Side-chain preferences of a minibinder against 6-carboxytetrahydropterin synthase

A proline, set in a loop between an asparagine and a threonine, marks one end of the binding site on this 6-carboxytetrahydropterin synthase from Clostridium. Its rigid ring offers a nonpolar surface and has no backbone NH to donate. From there the site runs across neighbouring strands to a stretch containing further prolines, a methionine and histidines. The binder is a helical protein of 69 residues that presents its second and third helices to this surface.

Target sequence: MNCNYKFKFYLNGRHSTTIGGKEQPMHPHTWELVLSVKSKSRELIKFKEFEQNVRNYLLEFEEKTFNSLDKFKESSCSTECVGIIIFKELKGYLDDKNILLEKIEISENPTRTFIIEN

Starting binder sequence: GEKERLMKEADELMKELRGLELKSELLKHARKNAESEFKKAGVDKDEKDLEYLIAYAKDILEQYKEEQQ

In silico complex, binder last:
């Protein structure tokens, strides 16, 4: 039997993107992040601790202007790029805590979801 | 002037958002964020901040209309 957990988080940030060479206006966005995880050990995930660790990581983004963050100096701030950067960083951070991050689902609206998985 | 027009438009949009019955948790969080941004702008509002808020509120309304279809 293979058991996984899904955890939802909401992230508020600001970004602007470029379309057809034209910079779009800076605007706020709320992203839904769904993390699919499993323990790398025989121990069960400590839910409160896990949620707090993820929330602490997300403070680097919360209510920030993403275009000004060093993480996005060499990449765009599109929802897809935001998701990819978060996946890579969280995977490393959670590996240190014996938690395997298998998937992130990031949504900027209720009808479209971008999925990053191993 | 322009600032007063933008403030009136923002206020009307926020009233409309407040009255919506949102089903999506994402949109509920987005409305809460928009309300917070509107309150922060209440002390001394820049025209750019008001344009920013107006665009955000309109985006939430558009997403709501899509959800209803």
């Amino acid at each position: 039997m293979n058991c996984n957990y899904k955890f939802k988080f909401y992230l508020n940030g600001r970004h602007s993107t470029t379309i057809g060479g034209k910079e779009q206006p800076m605007h706020p966005h709320t992203w839904e992040l769904v993390l699919s995880v499993k323990s790398k050990s025989r121990e069960l995930i400590k839910f409160k601790e896990f949620e707090q660790n993820v929330r602490n990581y997300l403070l680097e983004f919360e209510e920030k202007t993403f275009n000004s963050l060093d993480k996005f100096k060499e990449s765009s701030c599109s929802t897809e790029c935001v998701g990819i950067i978060i996946f890579k960083e969280l995977k490393g951070y959670l590996d240190d805590k014996n938690i395997l991050l298998e998937k992130i689902e990031i949504s900027e609206n209720p009808t479209r979801t971008f999925i990053i998985e191993n | 002037g322009e600032k007063e027009r933008l403030m009136k438009e923002a206020d009307e949009l926020m009233k409309e958002l407040r009255g919506l019955e949102l089903k999506s948790e994402l949109l509920k969080h987005a409305r809460k964020n928009a309300e917070s941004e509107f309150k922060k702008a209440g002390v001394d509002k820049d025209e750019k901040d008001l344009e920013y808020l107006i665009a955000y509120a309109k985006d939430i309304l558009e997403q709501y209309k899509e959800e209803q279809q």

The structures and all effects on binding described here are computed predictions, not measurements. Each mutant is made from, and compared with, the best design so far, called the reference, which at first is the starting binder. Swaps always refer to binder positions.

1. Tyr52→Ser removes a ring on the third helix that lies against the target's Arg14, Met26 and Pro28. Predicted affinity rises, and the mutant becomes the reference. The serine hydrogen-bonds to the backbone of Met26, while the binder's Asn33 gains a hydrogen bond to target Thr30 and its Glu37 settles against Pro28. A small polar side chain may let the helices seat more closely here.

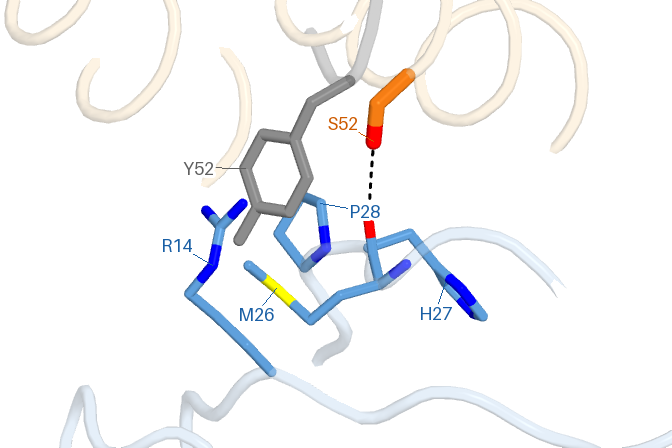
Tyr52→Ser near target Arg14, Met26 and Pro28, with the old side chain in gray, the new one in orange and target residues in blue. Dashes in these pictures mark polar contacts in a single prediction; some don't hold up in repeat predictions, and the text doesn't count them.

2. Glu37→Gln neutralises a residue on the second helix that forms a salt bridge with the target's Arg14 and rests on its Pro28. Predicted binding is essentially unchanged, so the reference stays. Glutamine keeps the proline contact without the salt bridge, which suggests that this charge pair contributes little on balance.

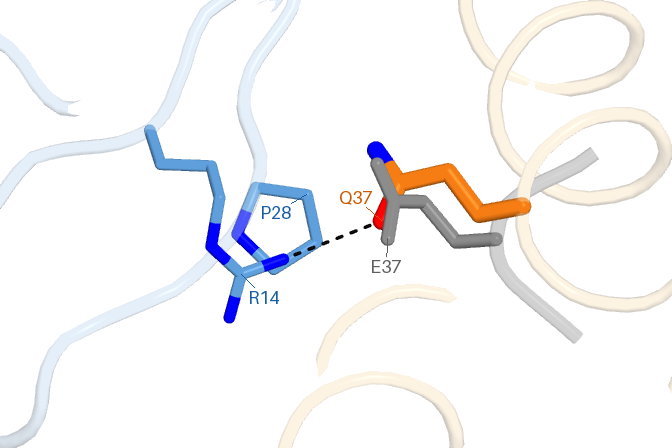
Glu37→Gln beside target Arg14 and Pro28.

3. Leu26→Lys alters a second-helix residue nestled among the target's Tyr10, Thr30, Glu32, Ser107, Asn109 and Pro110. Predicted affinity falls sharply, and the leucine is kept. The mutant cannot be placed on the target with confidence. Enclosing a charge where a branched hydrocarbon fitted is probably costly, even with Glu32 nearby.

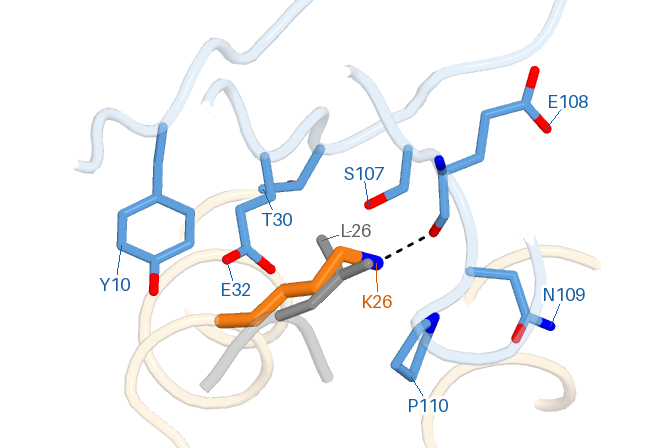
Leu26→Lys among target Tyr10, Thr30, Glu32, Ser107, Asn109 and Pro110.

4. Ala55→Tyr enlarges a third-helix residue that has no lasting contact with the target. The mutant comes out far ahead in the prediction and is the new reference. Tyrosine lies against the target's Pro25 and His27 and hydrogen-bonds to its Gln24. The binder's Tyr56 and Gln63 also gain hydrogen bonds to the backbone of target Thr30 and Glu108, respectively, although its Ser24 eases off Pro110. The ring likely covers a surface that alanine is too short to reach.

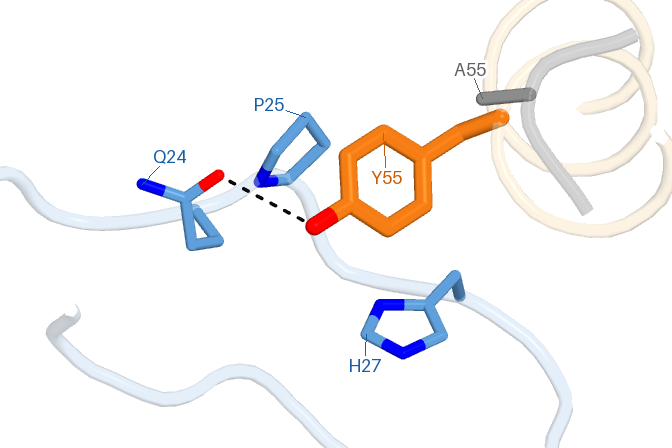
Ala55→Tyr with target Gln24, Pro25 and His27.

5. Tyr55→Asn puts a short amide in place of the ring that touches target Gln24, Pro25 and His27. Predicted affinity is much lower, and the swap is dropped. Asparagine makes no steady contact, and the backbone hydrogen bonds gained with the tyrosine disappear. Polarity without reach appears insufficient.

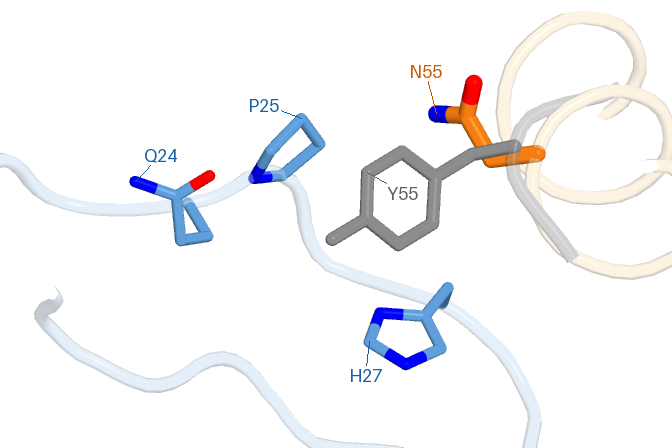
Tyr55→Asn with target Gln24, Pro25 and His27.

6. Glu67→Tyr changes a residue near the end of the third helix that leans on the target's Pro110. The mutant comes out behind in the prediction and is set aside. Tyrosine touches both Pro110 and Thr111, but the binder's Gln63 loses its hydrogen bond to the backbone of target Glu108. The extra contact may come at the price of a shifted fit against this loop.

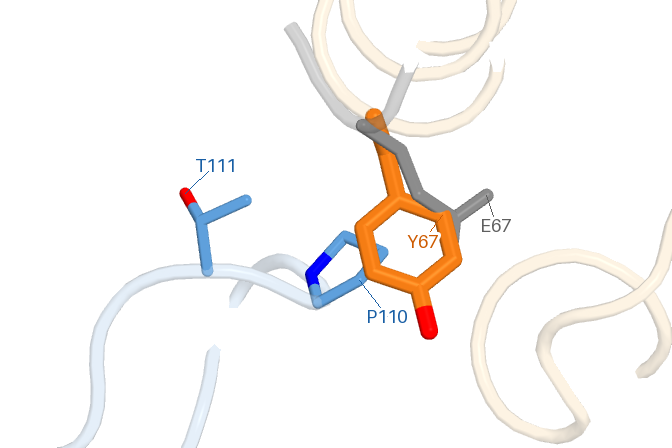
Tyr replacing Glu67 beside target Pro110 and Thr111.

7. Tyr55→Met exchanges the ring that meets target Gln24, Pro25 and His27 for a flexible, nonpolar chain. Predicted binding is greatly reduced, and tyrosine remains. Methionine still touches Pro25 and His27 but offers no hydrogen bond to Gln24. Together with alanine and asparagine, it suggests that the position needs the flat ring, the hydroxyl or both.

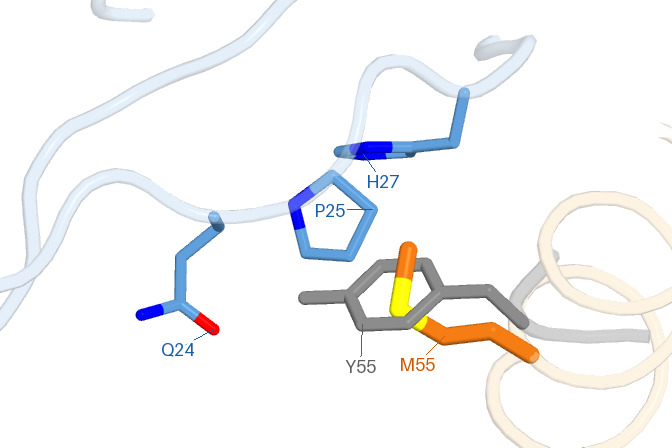
Tyr55→Met with target Gln24, Pro25 and His27.

8. Glu37→Arg reverses the charge of a residue that pairs with the target's Arg14, rests on Pro28 and lies close to Glu63. Predicted affinity falls, leaving the reference as it is. Arginine forms a salt bridge with Glu63, but the binder's Lys40 loses its own bridge to that residue, and a positive charge now sits near Arg14. Since neutral glutamine is tolerated, repulsion from Arg14 is a plausible cause.

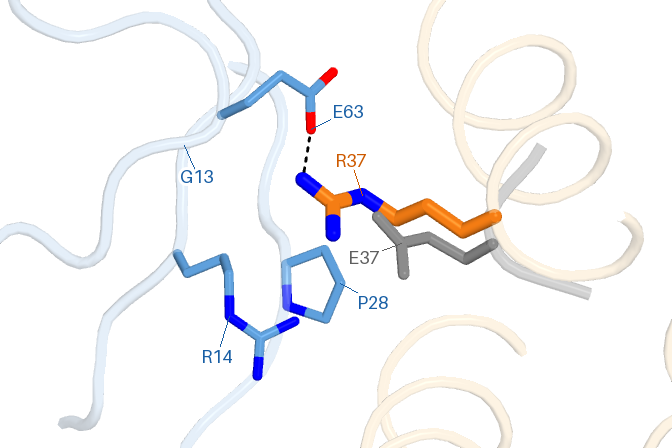
Glu37→Arg with target Arg14, Pro28 and Glu63.

9. Ser52→Glu lengthens the side chain that hydrogen-bonds to the backbone of target Met26. Predicted affinity holds about level, and serine stays for now. Glutamate lies against Met26 instead, and the binder's Gln63 loses its bond to the backbone of target Glu108. Neither hydrogen bond seems essential.

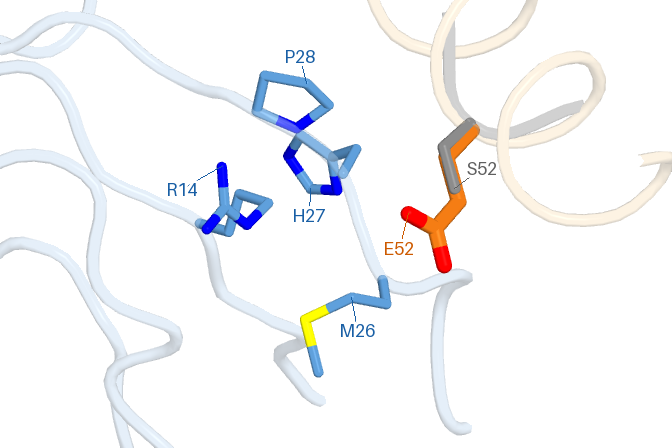
Ser52→Glu near target Arg14, Met26 and Pro28.

10. His29→Ile + Asn33→Asp + Gln63→Arg + Glu67→Gln alters both contacting helices. In the reference, binder His29 touches target Tyr10, Asn33 meets target Asn12 and Thr30, Gln63 lies along the target loop from Glu108 to Pro110, and Glu67 touches Pro110. The mutant comes out far behind in the prediction and is discarded. No reliable bound arrangement emerges, and the loss cannot be assigned to any single swap.

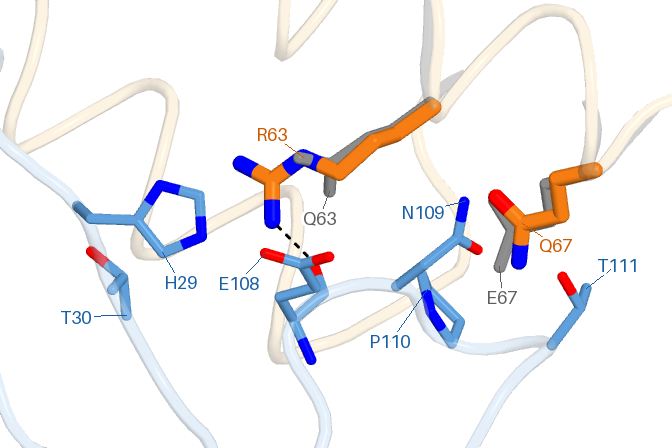
Gln63→Arg + Glu67→Gln near target Glu108, Asn109, Pro110 and Thr111.

11. Glu25→Tyr places a ring at the start of the second helix, where glutamate only grazes the target's Tyr10. Predicted binding is much the same, and the reference is retained. The tyrosine also just brushes Tyr10, so the position is probably too peripheral for a ring to help.

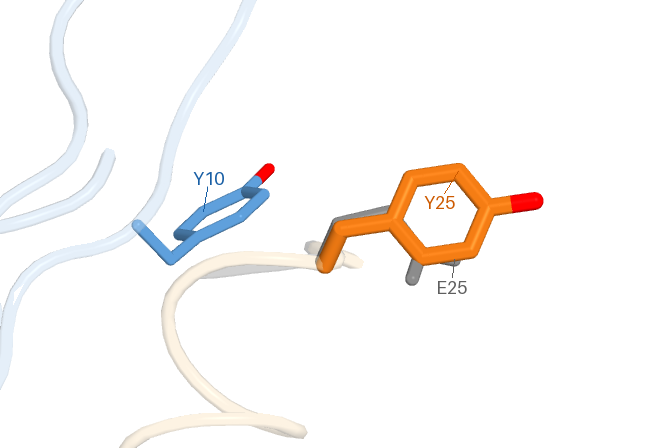
Glu25→Tyr near target Tyr10.

12. Glu67→Lys reverses the charge of the residue leaning on target Pro110. Predicted affinity is lower, so glutamate is kept. Lysine still touches the proline, and, as with tyrosine, binder Gln63 loses its backbone hydrogen bond while binder Ser24 moves onto Pro110. That bond is lost harmlessly in mutant 9, so the contacts leave the result unexplained. The negative charge may itself matter, since the same target loop carries Arg112.

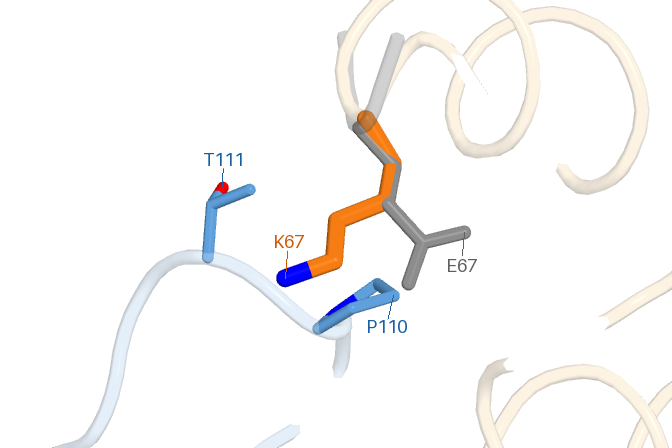
Glu67→Lys beside target Pro110 and Thr111.

13. Ser24→Leu adds bulk in the loop before the second helix, where serine only skims the target's Pro110. Predicted affinity drops steeply, and the swap is abandoned. With no dependable model of the complex, the cause is uncertain. Leucine may crowd the proline, or the binder may need serine to cap the start of its helix.

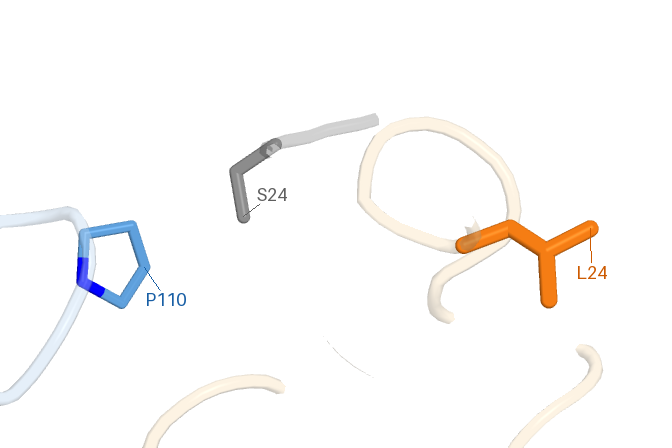
Ser24→Leu near target Pro110, with the mutant laid onto the pose of the earlier design.

14. Tyr56→Phe removes the hydroxyl from a third-helix ring that lies on the target's Pro28 and His29 and hydrogen-bonds to Thr30, including its backbone. Predicted binding is improved, and the mutant takes over as the reference. Phenylalanine keeps the packing, and the binder's Asn33 gains a hydrogen bond to target Asn12. The hydroxyl's bonds may not repay the cost of removing it from water.

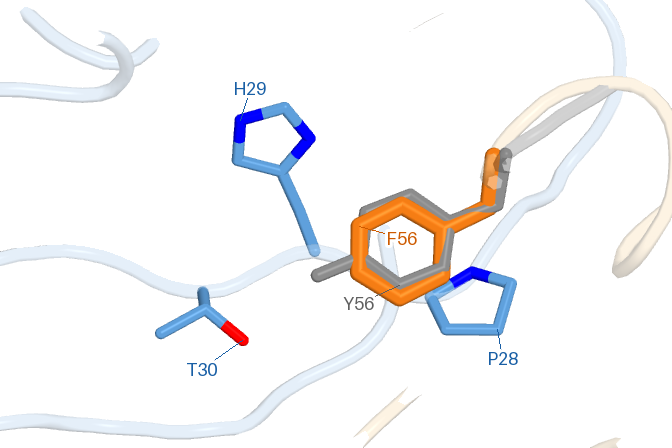
Tyr56→Phe with target Pro28, His29 and Thr30.

15. Ser36→Arg + Glu37→Gln + Ser52→Glu + Ala57→Leu changes two residues with no steady target contact, Ser36 and Ala57. It also replaces Glu37, which sits by target Arg14, Pro28 and Glu63, and Ser52, which bonds to the backbone of target Met26. Predicted affinity is higher, and all four swaps are carried forward. Arg36 forms a salt bridge with Glu63, Gln37 stays on Pro28, and Glu52 pairs with Arg14 while touching Met26. Leu57 makes no lasting target contact. The swaps at 37 and 52 are each neutral alone in earlier references, so the gain may reflect a better overall arrangement of charges, but no single swap can be credited.

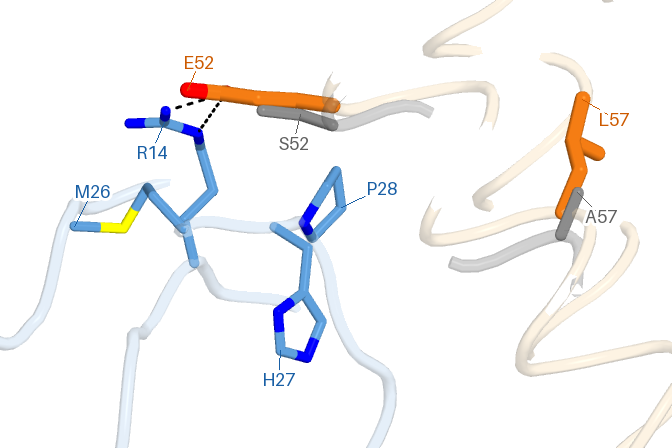
Ser52→Glu + Ala57→Leu, with target Arg14, Met26, His27 and Pro28.

16. His29→Ile, now on its own, replaces the second-helix residue that rests on target Tyr10. The mutant comes out about even in the prediction and is not adopted. Isoleucine touches Tyr10 and also target Thr30, and the binder's Glu25 draws onto Tyr10. This tolerance suggests that the swap is not the sole cause of the loss in mutant 10.

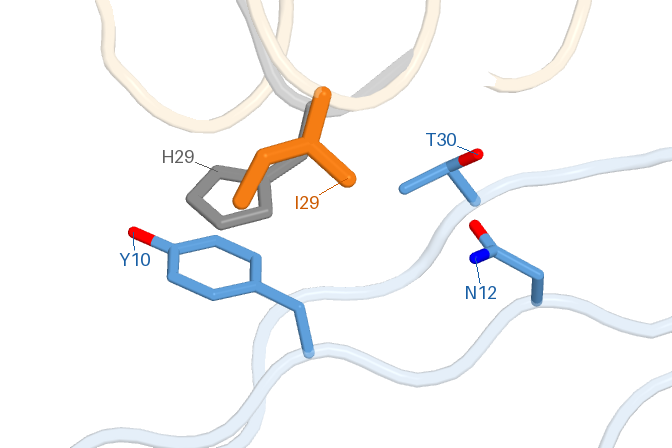
Binder His29→Ile near target Tyr10, Asn12 and Thr30.

17. Glu52→Ile removes the carboxylate from the residue that pairs with target Arg14 and touches Met26. Predicted binding is reduced, and glutamate stays. Isoleucine contacts target Pro28 instead, and the distant binder Leu26 loses touch with target Tyr10, Thr30 and Trp31. Serine does well here without a salt bridge, so the likelier explanation is that bulky, largely nonpolar residues, tyrosine included, disturb how the binder sits.

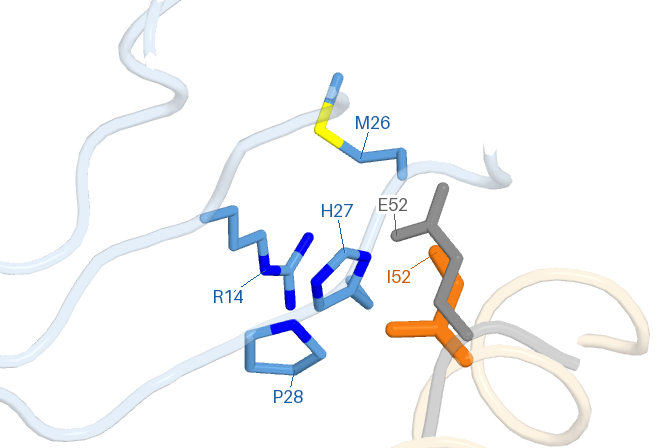
Glu52→Ile near target Arg14, Met26 and Pro28.

18. His29→Val puts a small branched residue where the binder's histidine touches target Tyr10. Predicted affinity scarcely moves, and the reference stands. Like isoleucine, valine contacts target Tyr10 and Thr30, with binder Glu25 also meeting Tyr10. Modest packing seems to be all this position needs.

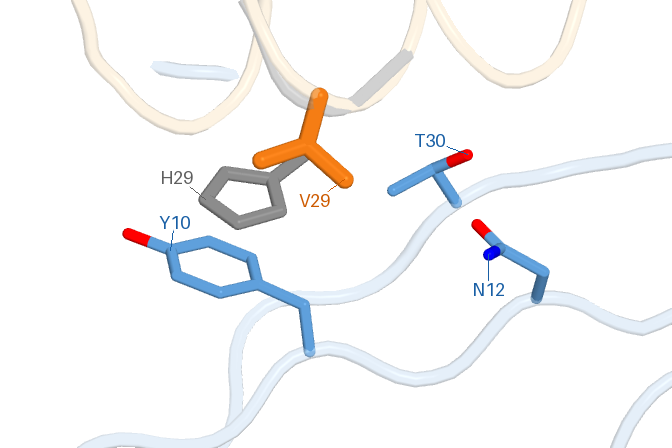
Binder His29→Val near target Tyr10, Asn12 and Thr30.

19. Ser24→Ala + Gln37→Arg + Phe56→Tyr + Asp59→Gly affects residues along the length of the interface. Ser24 skims target Pro110, Gln37 rests on Pro28, Phe56 covers Pro28 and target His29, and Asp59 hydrogen-bonds to that histidine. Predicted affinity falls a long way, and none of the swaps is kept. Ala24 touches Pro110, Arg37 pairs with target Glu63 but approaches Arg14, Tyr56 bonds to target Thr30, and Gly59 loses contact. The binder's Asn33 also gives up its hydrogen bonds to target Asn12 and Thr30. Arg37 and Tyr56 are each disfavoured in earlier comparisons, and glycine tends to weaken helices, but their shares cannot be separated.

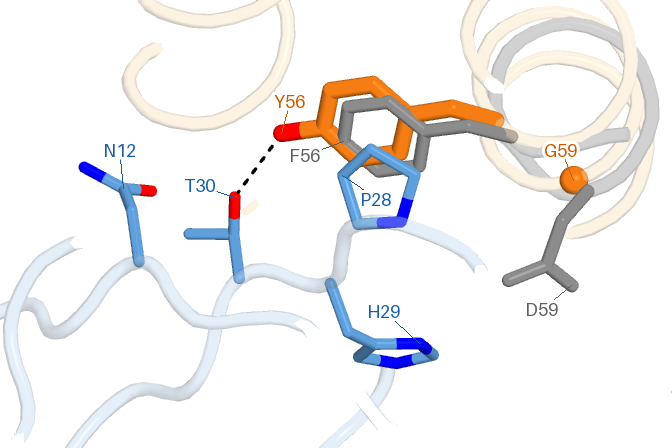
Phe56→Tyr + Asp59→Gly with target Asn12, Pro28, His29 and Thr30.

The best design overall is mutant 15, which differs from the start by Ser36→Arg + Glu37→Gln + Tyr52→Glu + Ala55→Tyr + Tyr56→Phe + Ala57→Leu. Its predicted affinity is far higher than that of the starting binder, and its interface is modelled with confidence.

Final binder sequence: GEKERLMKEADELMKELRGLELKSELLKHARKNAERQFKKAGVDKDEKDLEELIYFLKDILEQYKEEQQ

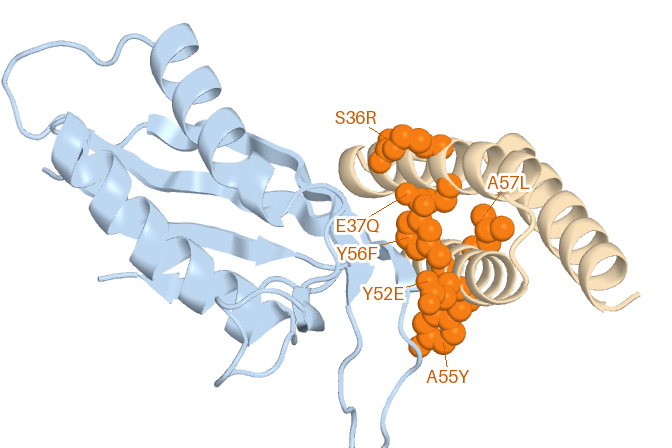
The final complex, with the target in pale blue, the binder in pale orange and the side chains that differ from the start as orange spheres.

Against this target, the predictions favor a nonpolar anchor at one end of the site and aromatic rings at the other. The binder's Leu26 fills the space between target Tyr10, Trp31 and Pro110, with binder Leu27, Gln63 and Glu67 also gathered around that proline. Tyrosine is preferred at binder position 55, over target Pro25 and His27, although its bond to Gln24 is not retained in the final model. Phenylalanine is preferred at 56, over target Pro28 and His29.

Around these, the predictions favor polar side chains: serine or glutamate at binder position 52, glutamine or glutamate at 37, and glutamate at 67. The final model also pairs binder Arg36 with target Glu63, Glu66 with target Arg112, Asp59 with target His29, and Asn33 with target Asn12 and Thr30, though none of these is tested alone. Binder positions 25 and 29 tolerate the swaps tried. The choices predicted to weaken binding, and so to avoid, are lysine at 26, leucine at 24, arginine at 37, tyrosine or isoleucine at 52, alanine, asparagine or methionine at 55, and tyrosine or lysine at 67.